Sequential edits to a nanobody against the minor curlin subunit

The target was the minor curlin subunit, a bacterial protein, and the binder was a nanobody of 117 residues.

Target sequence: MGQVGTDNSARVRQEGSKLLSVISQEGGNNRAKVDQAGNYNFAYIEQTGNANDASISQSAYGNSAAIIQKGSGNKANITQYGTQKTAVVVQKQSHMAIRVTQR

Starting nanobody sequence: DVQLVESGGGVVQPGGSLRLSCVASGYTFSNSFVGWYRQAPGKEREKVAHIFPNDTTDYADSAKGRFTISRDESKNTVYLQMNSLRPEDTAAYYCRALVQSEAALYWGQGTLVTVSS

Modelled complex:
Amino acid sequence: MGQVGTDNSARVRQEGSKLLSVISQEGGNNRAKVDQAGNYNFAYIEQTGNANDASISQSAYGNSAAIIQKGSGNKANITQYGTQKTAVVVQKQSHMAIRVTQR
Amino acid sequence: DVQLVESGGGVVQPGGSLRLSCVASGYTFSNSFVGWYRQAPGKEREKVAHIFPNDTTDYADSAKGRFTISRDESKNTVYLQMNSLRPEDTAAYYCRALVQSEAALYWGQGTLVTVSS
């Protein structure tokens, strides 16, 4: 017990086929959003801490994205428009922000 | 048929080292999110380490500085090098892969690590 926080939110929207998203949230007030379109796109979000905000948006096909947040108040956004792109964001401090866009 | 097989577990004294191997069949580890997890008796399975397609790695706090995850694509194998082992590391260790071509998650059957003083 204790791995499930309070007031965490996750939203997954998938339009296409062979789309996989995995969201793991531990702590409180973490927000995770995954928008996947197309085919064979992978999204992975792991949030441990409080008030972290993660967003992954994928289109086309074969894209892989991961956001790992360990701390508080971190923000990360990955957007992949191209094909077979890989992006991994790891934030292990607090109040870090990053935006990754791949075409 | 996708299968993950772990090996390399055993009994070791505190301060010792072990290298675990996870060999995949039925697909390749390239473009896979692969991780090591462990489960001690009576506890929930917990993350130890992940390796991502661009070879970025991530570790649980309990593993930092002692464990190293790596991949050898030519052998279709992911390793966990465990150094400075402690009794608290005693657990069954499992390999998990998120396989893009299958859009699915697979677990291995586990390998037992015992660290006894």

Every structure and every outcome described here was computed, and no laboratory measurement of affinity supports any of them. Residues are numbered sequentially along each chain shown, not by an antibody numbering scheme.

The first candidate carried the edit H50M. Binder residue H50 sits in the second complementarity-determining loop (CDR2), where it made a hydrogen bond to Y44 of the target and also rested against that residue. Computed scoring of H50M against the target placed it above the running best, and the edit was carried forward. M50 kept the contact with target Y44 but gave up the hydrogen bond. A likely reason is that a flexible, nonpolar side chain suits the face of an aromatic ring better than the more polar histidine did.

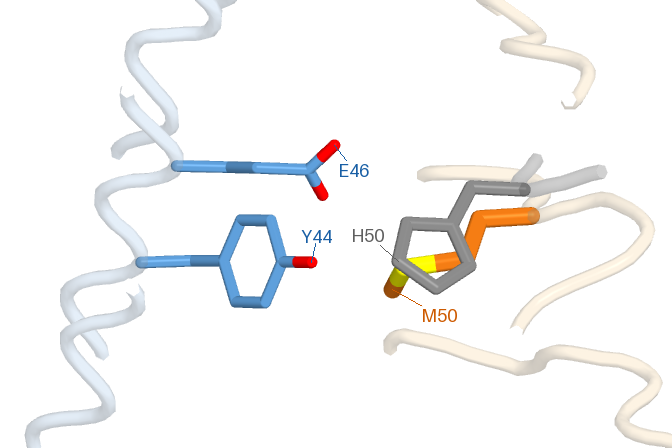
Close-up of H50M, with the old side chain in gray, the new one in orange and target residues Y44 and E46 in blue. Here and below, any dashes link polar atoms that lie close in one sampled model; the text goes by what most predictions agree on, which may be fewer bonds.

The next candidate carried L105S, near the end of the binder's third loop (CDR3). L105 made only a marginal contact with V22 of the target. The predicted call on L105S was that it reduces binding, so the running best stayed as it was. S105 had no lasting contact with the target. Swapping a greasy side chain for a small polar one probably cost some hydrophobic character at the edge of the interface, although so slight a contact explains the result only in part.

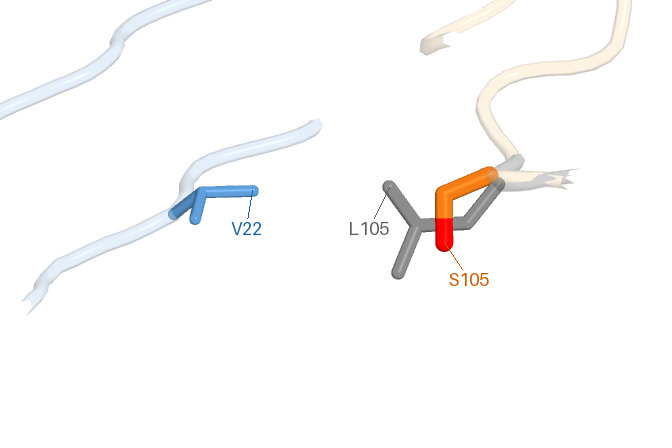
Close-up of L105S beside target residue V22.

L98Y followed, also in CDR3. Binder residue L98 lay against L20 and V22 of the target. With the running best edited by L98Y, the nanobody was predicted to bind the target more strongly, and Y98 was kept. The new tyrosine touched target L20 and F42. Elsewhere, three binder residues each lost a contact: F33 with Y44, T56 with V88 and D58 with I68. The gain may reflect the aromatic ring of Y98 meeting that of target F42, which would have to outweigh those losses.

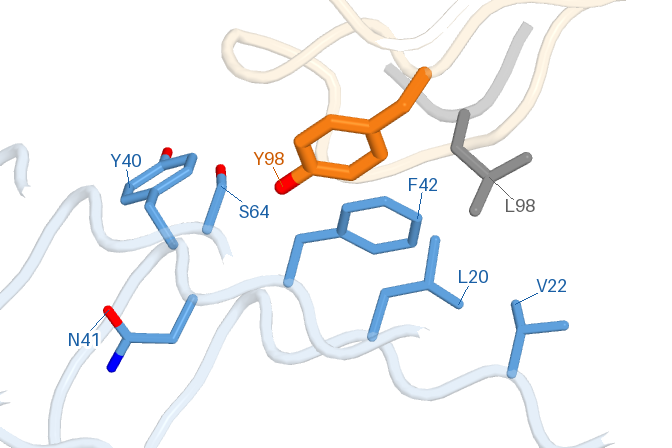
Close-up of L98Y with target residues L20, V22, Y40, N41, F42 and S64.

The following candidate combined two CDR2 edits, F52L and N54G. F52 covered A66, I68 and V88 of the target, while N54 had no steady contact with it. Computed scoring of the pair against the target placed it above the running best, and both edits were carried forward. L52 touched only target V88, and G54 still touched nothing. In exchange, binder P53 gained a contact with V88, and D58 regained one with I68. The smaller side chains may have let these neighbors settle closer to the target, but the two edits were not separated, so neither can be credited alone.

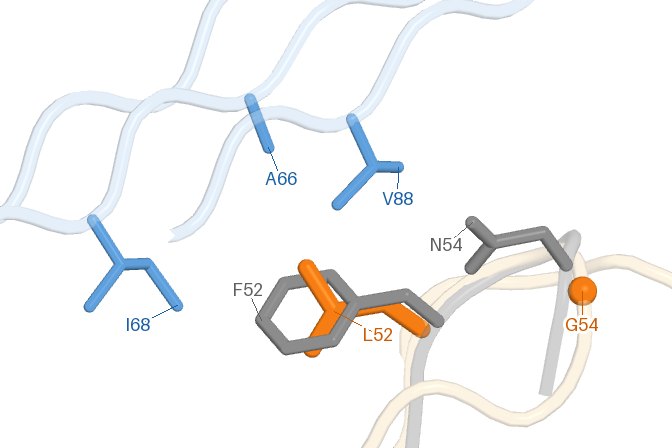
Close-up of F52L and N54G with target residues A66, I68 and V88.

Y98L then returned position 98 to the leucine of the starting design, this time alongside the newer CDR2 residues. Y98 was in contact with L20 and F42 of the target. The predicted call was that Y98L strongly reduces binding, and the running best kept its tyrosine. L98 held on to target F42 but not L20. Binder Q100 also lost its hydrogen bond to the backbone of G62, and A103 its contact with Y40. The likeliest cause is the loss of the aromatic ring, which leucine cannot replace.

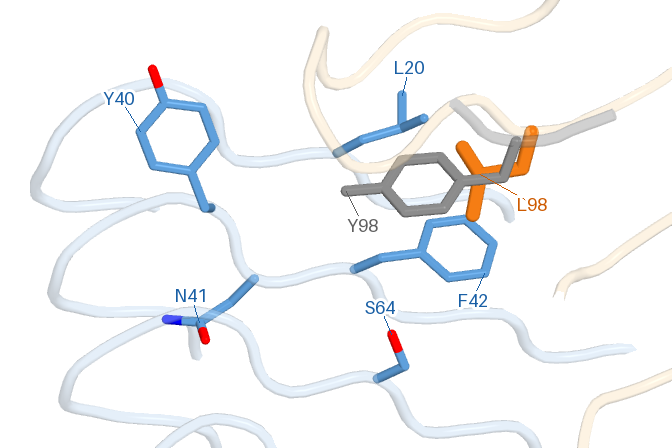
Close-up of Y98L with target residues L20, Y40, N41, F42 and S64.

D58Y changed a charged residue in CDR2. D58 formed salt bridges with K70 and K92 of the target and lay against I68, though it also sat near the like-charged E46. With the running best edited by D58Y, the nanobody was predicted to bind the target far less strongly, so D58 was retained. Y58 made a hydrogen bond to target E46 and touched E46, I68 and K70. Binder D61 picked up a salt bridge with K70, while K47 gained a hydrogen bond to Y44 but lost its packing against E46. The new contacts apparently did not make up for removing a negative charge from beside two lysines.

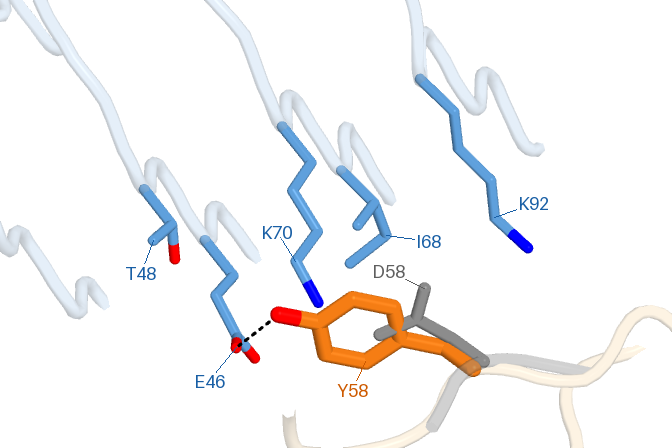
Close-up of D58Y with target residues E46, T48, I68, K70 and K92.

F33N moved to the first loop (CDR1). F33 rested on F42, S64 and A66 of the target. Computed scoring of F33N against the target placed it below the running best, and F33 stayed. N33 reached only target F42, although binder T56 gained a contact with V88. Asparagine is smaller and more polar than phenylalanine, so it was probably a poorer partner for this largely nonpolar patch.

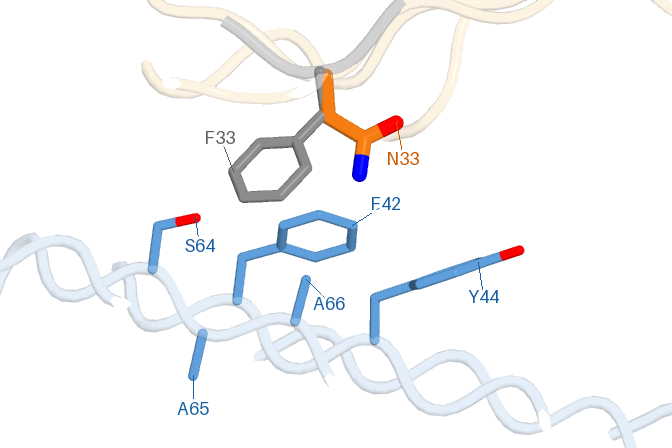
Close-up of F33N with target residues F42, Y44, S64, A65 and A66.

Two CDR3 edits, A103F and L105V, were then made together. A103 touched K18 and Y40 of the target, and L105 lay against L20. The predicted call was that the pair strongly reduces binding, and neither edit was kept. F103 touched target Y40 but no longer K18, and V105 only grazed L20. The shorter valine plausibly reached L20 less well, but the pair cannot show how much of the loss came from the bulky phenylalanine at 103.

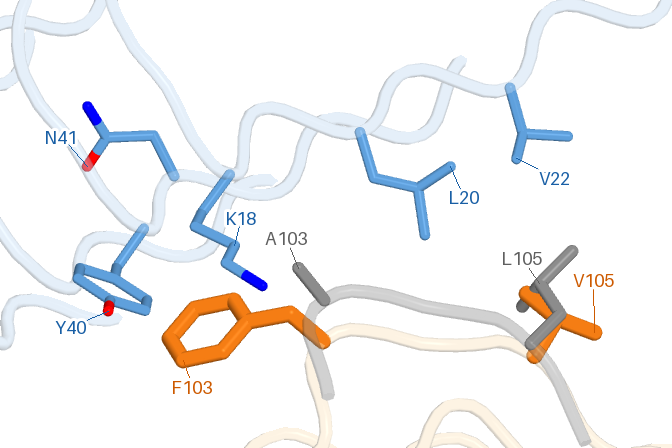
Close-up of A103F and L105V with target residues K18, L20, V22, Y40 and N41.

F33W and S101R came next, one in CDR1 and one in CDR3. F33 was in contact with F42, S64 and A66 of the target, and S101 only brushed Y40. With the running best edited by F33W and S101R, the nanobody was predicted to bind the target less strongly, so both original residues stayed. W33 kept all of F33's contacts and added target A65, while R101 did no more than S101 had. Binder P53 lost its contact with V88. The contacts do not really explain the drop, and the two edits cannot be told apart.

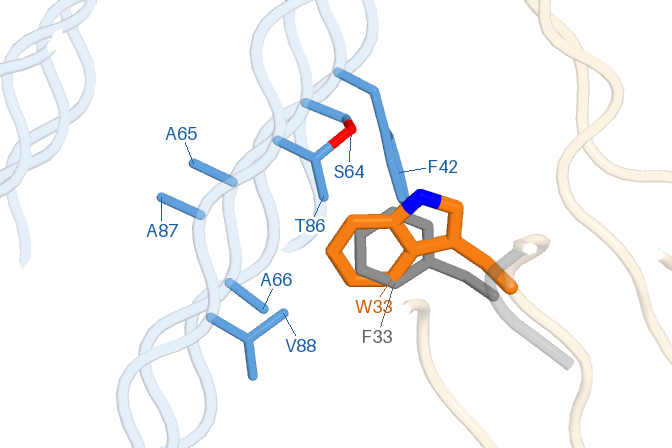
Close-up of F33W with target residues F42, S64, A65, A66, T86, A87 and V88.

The next candidate paired P53I in CDR2 with Y98M in CDR3. P53 lay against T86 and V88 of the target, and Y98 against L20 and F42. Computed scoring of the pair against the target placed it well below the running best, which was left unchanged. I53 kept only target T86, whereas M98 touched more than the tyrosine had: L20, V22, F42 and Y44. Among their neighbors, some contacts were gained and others lost. Removing the aromatic ring at 98 may again have mattered more than the number of contacts, but the change at 53 could have contributed.

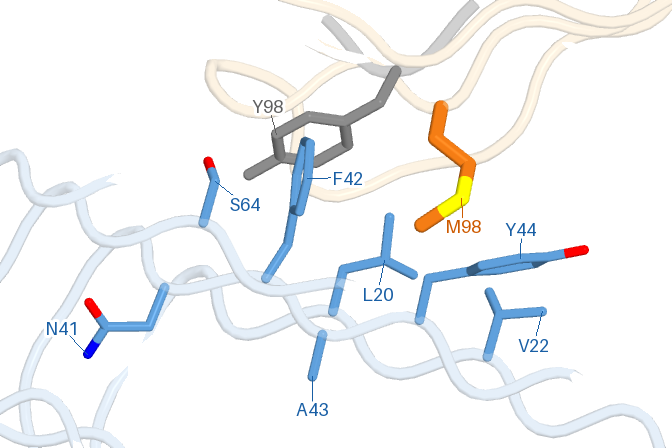
Close-up of Y98M with target residues L20, V22, N41, F42, A43, Y44 and S64.

F33V tested a smaller nonpolar residue in CDR1, in place of the phenylalanine that touched F42, S64 and A66 of the target. The predicted call was that F33V strongly reduces binding, and F33 was retained. V33 met only target F42. Valine is nonpolar too, so the loss probably reflects its smaller size and missing ring.

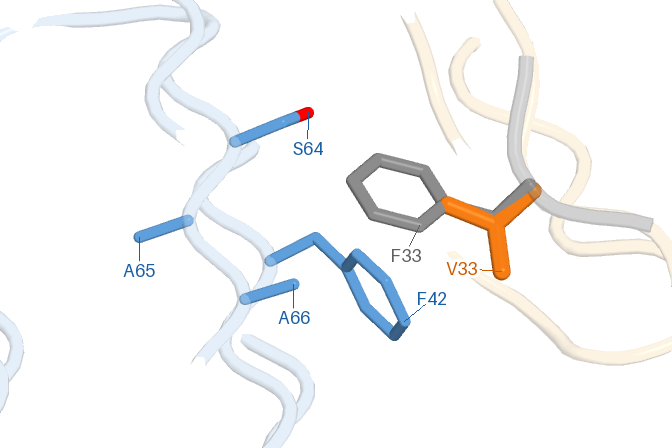
Close-up of F33V with target residues F42, S64, A65 and A66.

L52V and Y59D were tried together in CDR2. L52 rested on V88 of the target, and Y59 made a hydrogen bond to K70 through its own backbone. With the running best edited by L52V and Y59D, the nanobody was predicted to bind the target less strongly, and neither edit was carried forward. Both positions kept the contacts they had. Nearby, binder D58 lost its salt bridge with K92, while the backbone of T57 gained a hydrogen bond to that same lysine. The lost salt bridge may account for part of the decline, but the contacts do not settle which edit was responsible.

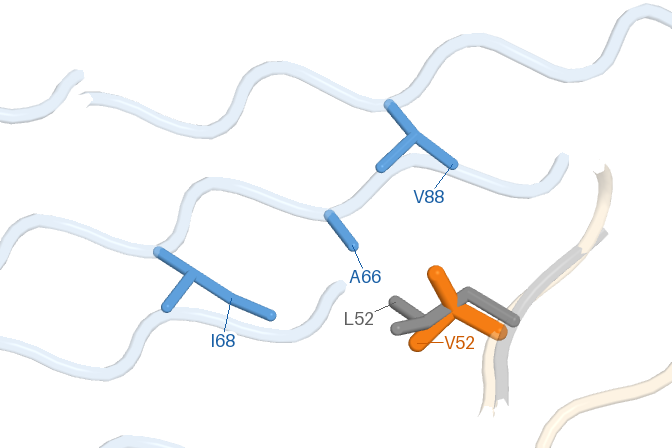
Close-up of L52V with target residues A66, I68 and V88.

A104P placed a proline in CDR3, where A104 had only a faint contact with L20 of the target. Computed scoring of A104P against the target placed it well below the running best, and A104 was kept. P104 made no steady contact. Binder A103 lost its touch on Y40, although the side chain of Q100 gained a hydrogen bond to that residue's backbone. These small changes do not account for so large a drop. Proline stiffens the backbone, so it may have disturbed the loop itself.

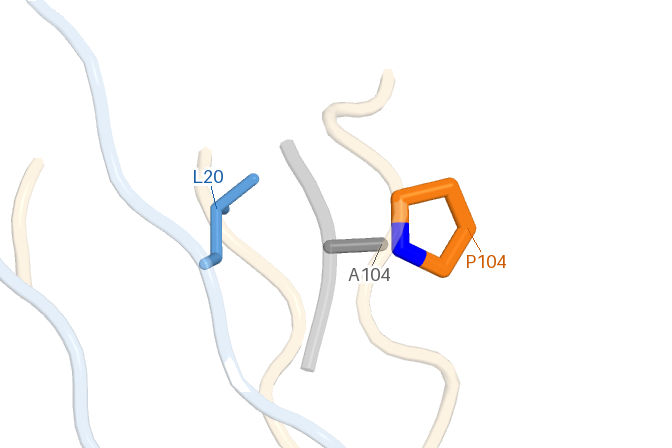
Close-up of A104P beside target residue L20.

F33V then returned in combination with A103E. F33 touched F42, S64 and A66 of the target, and A103 touched K18 and Y40. The predicted call was that the pair strongly reduces binding, and the running best stood. The whole nanobody shifted on the target. V33 lay against F42 and Y44, and the side chain of E103 made a hydrogen bond to the backbone of K18. Binder N31 gained hydrogen bonds to S64 and T86, but K47 lost its packing on E46 and L52 its contact with V88. F33V alone had already been predicted to be far worse, so the share due to A103E remains unknown.

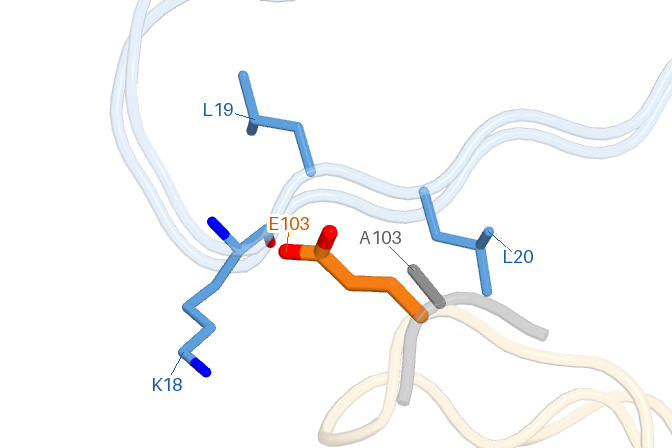
Close-up of A103E with target residues K18, L19 and L20, the old binder laid onto the new pose.

Q100V altered a polar CDR3 residue whose side chain made a hydrogen bond to the backbone of G62 of the target. With the running best edited by Q100V, the nanobody was predicted to bind the target less strongly, so Q100 stayed. V100 only skimmed target Y40. The simplest explanation is that valine's side chain cannot form hydrogen bonds.

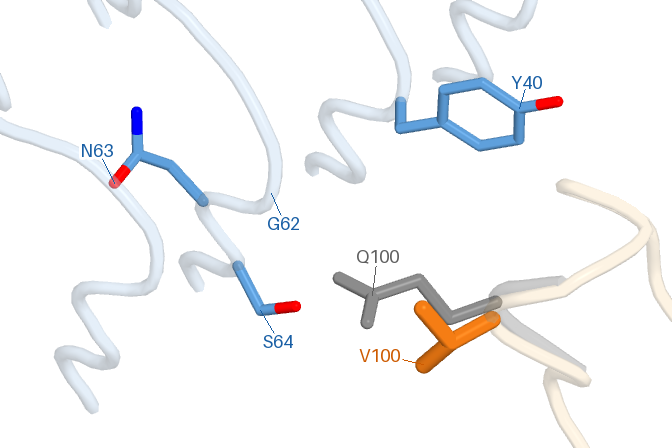
Close-up of Q100V with target residues Y40, G62, N63 and S64.

Y98K put a positive charge at the CDR3 position where Y98 met L20 and F42 of the target. Computed scoring of Y98K against the target placed it well below the running best, which kept Y98. K98 touched the same two target residues, and the only loss nearby was binder A103's contact with Y40. The kind of side chain therefore seems to matter more here than which residues it reaches: lysine brings a charge to a nonpolar surface and has no aromatic ring.

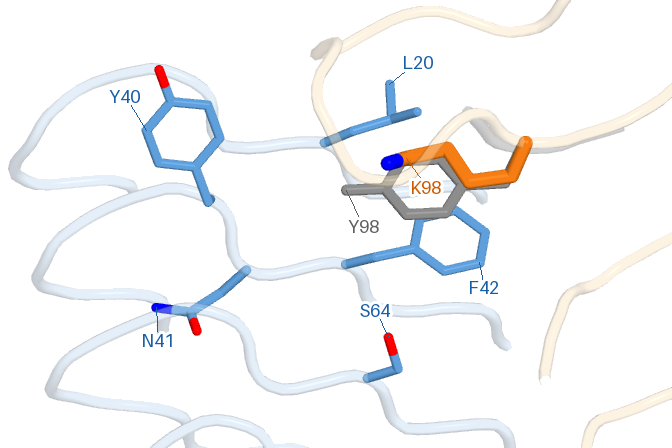
Close-up of Y98K with target residues L20, Y40, N41, F42 and S64.

The overall best was the candidate that combined H50M, L98Y, F52L and N54G, and it was predicted to be far better than the starting design.

Final nanobody sequence: DVQLVESGGGVVQPGGSLRLSCVASGYTFSNSFVGWYRQAPGKEREKVAMILPGDTTDYADSAKGRFTISRDESKNTVYLQMNSLRPEDTAAYYCRAYVQSEAALYWGQGTLVTVSS

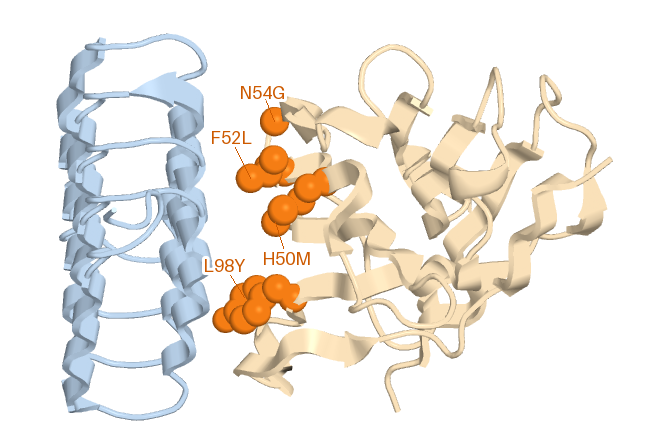
The whole final complex, with the target in pale blue, the binder in pale orange and the side chains that differ from the start shown as orange spheres.

Taken together, the predictions favor a binder that sets aromatic side chains against the nonpolar strand surface of this target. At position 98, beside L20 and F42, tyrosine was preferred to leucine and lysine, and methionine fared badly in its one paired test. At position 33, over F42, S64 and A66, phenylalanine was preferred to asparagine and valine; tryptophan was seen only alongside another edit, so its case is open. Methionine at 50 suited Y44 better than histidine did. Leucine at 52 with glycine at 54 was favored as a pair over phenylalanine with asparagine.

Around this core, the predictions favor a negative charge at 58, facing K70 and K92, and a side chain at 100 that can hydrogen bond to the backbone of G62. K47, which pairs with E46, was never varied. At 105, leucine was preferred to serine, with valine tested only in a pair. What to avoid follows from the same results: a positive charge or loss of the ring at 98, a small or polar residue at 33, loss of the acid at 58, and proline at 104. Larger or charged residues at 103 appeared only in losing pairs, which is a reason for caution and not a firm rule.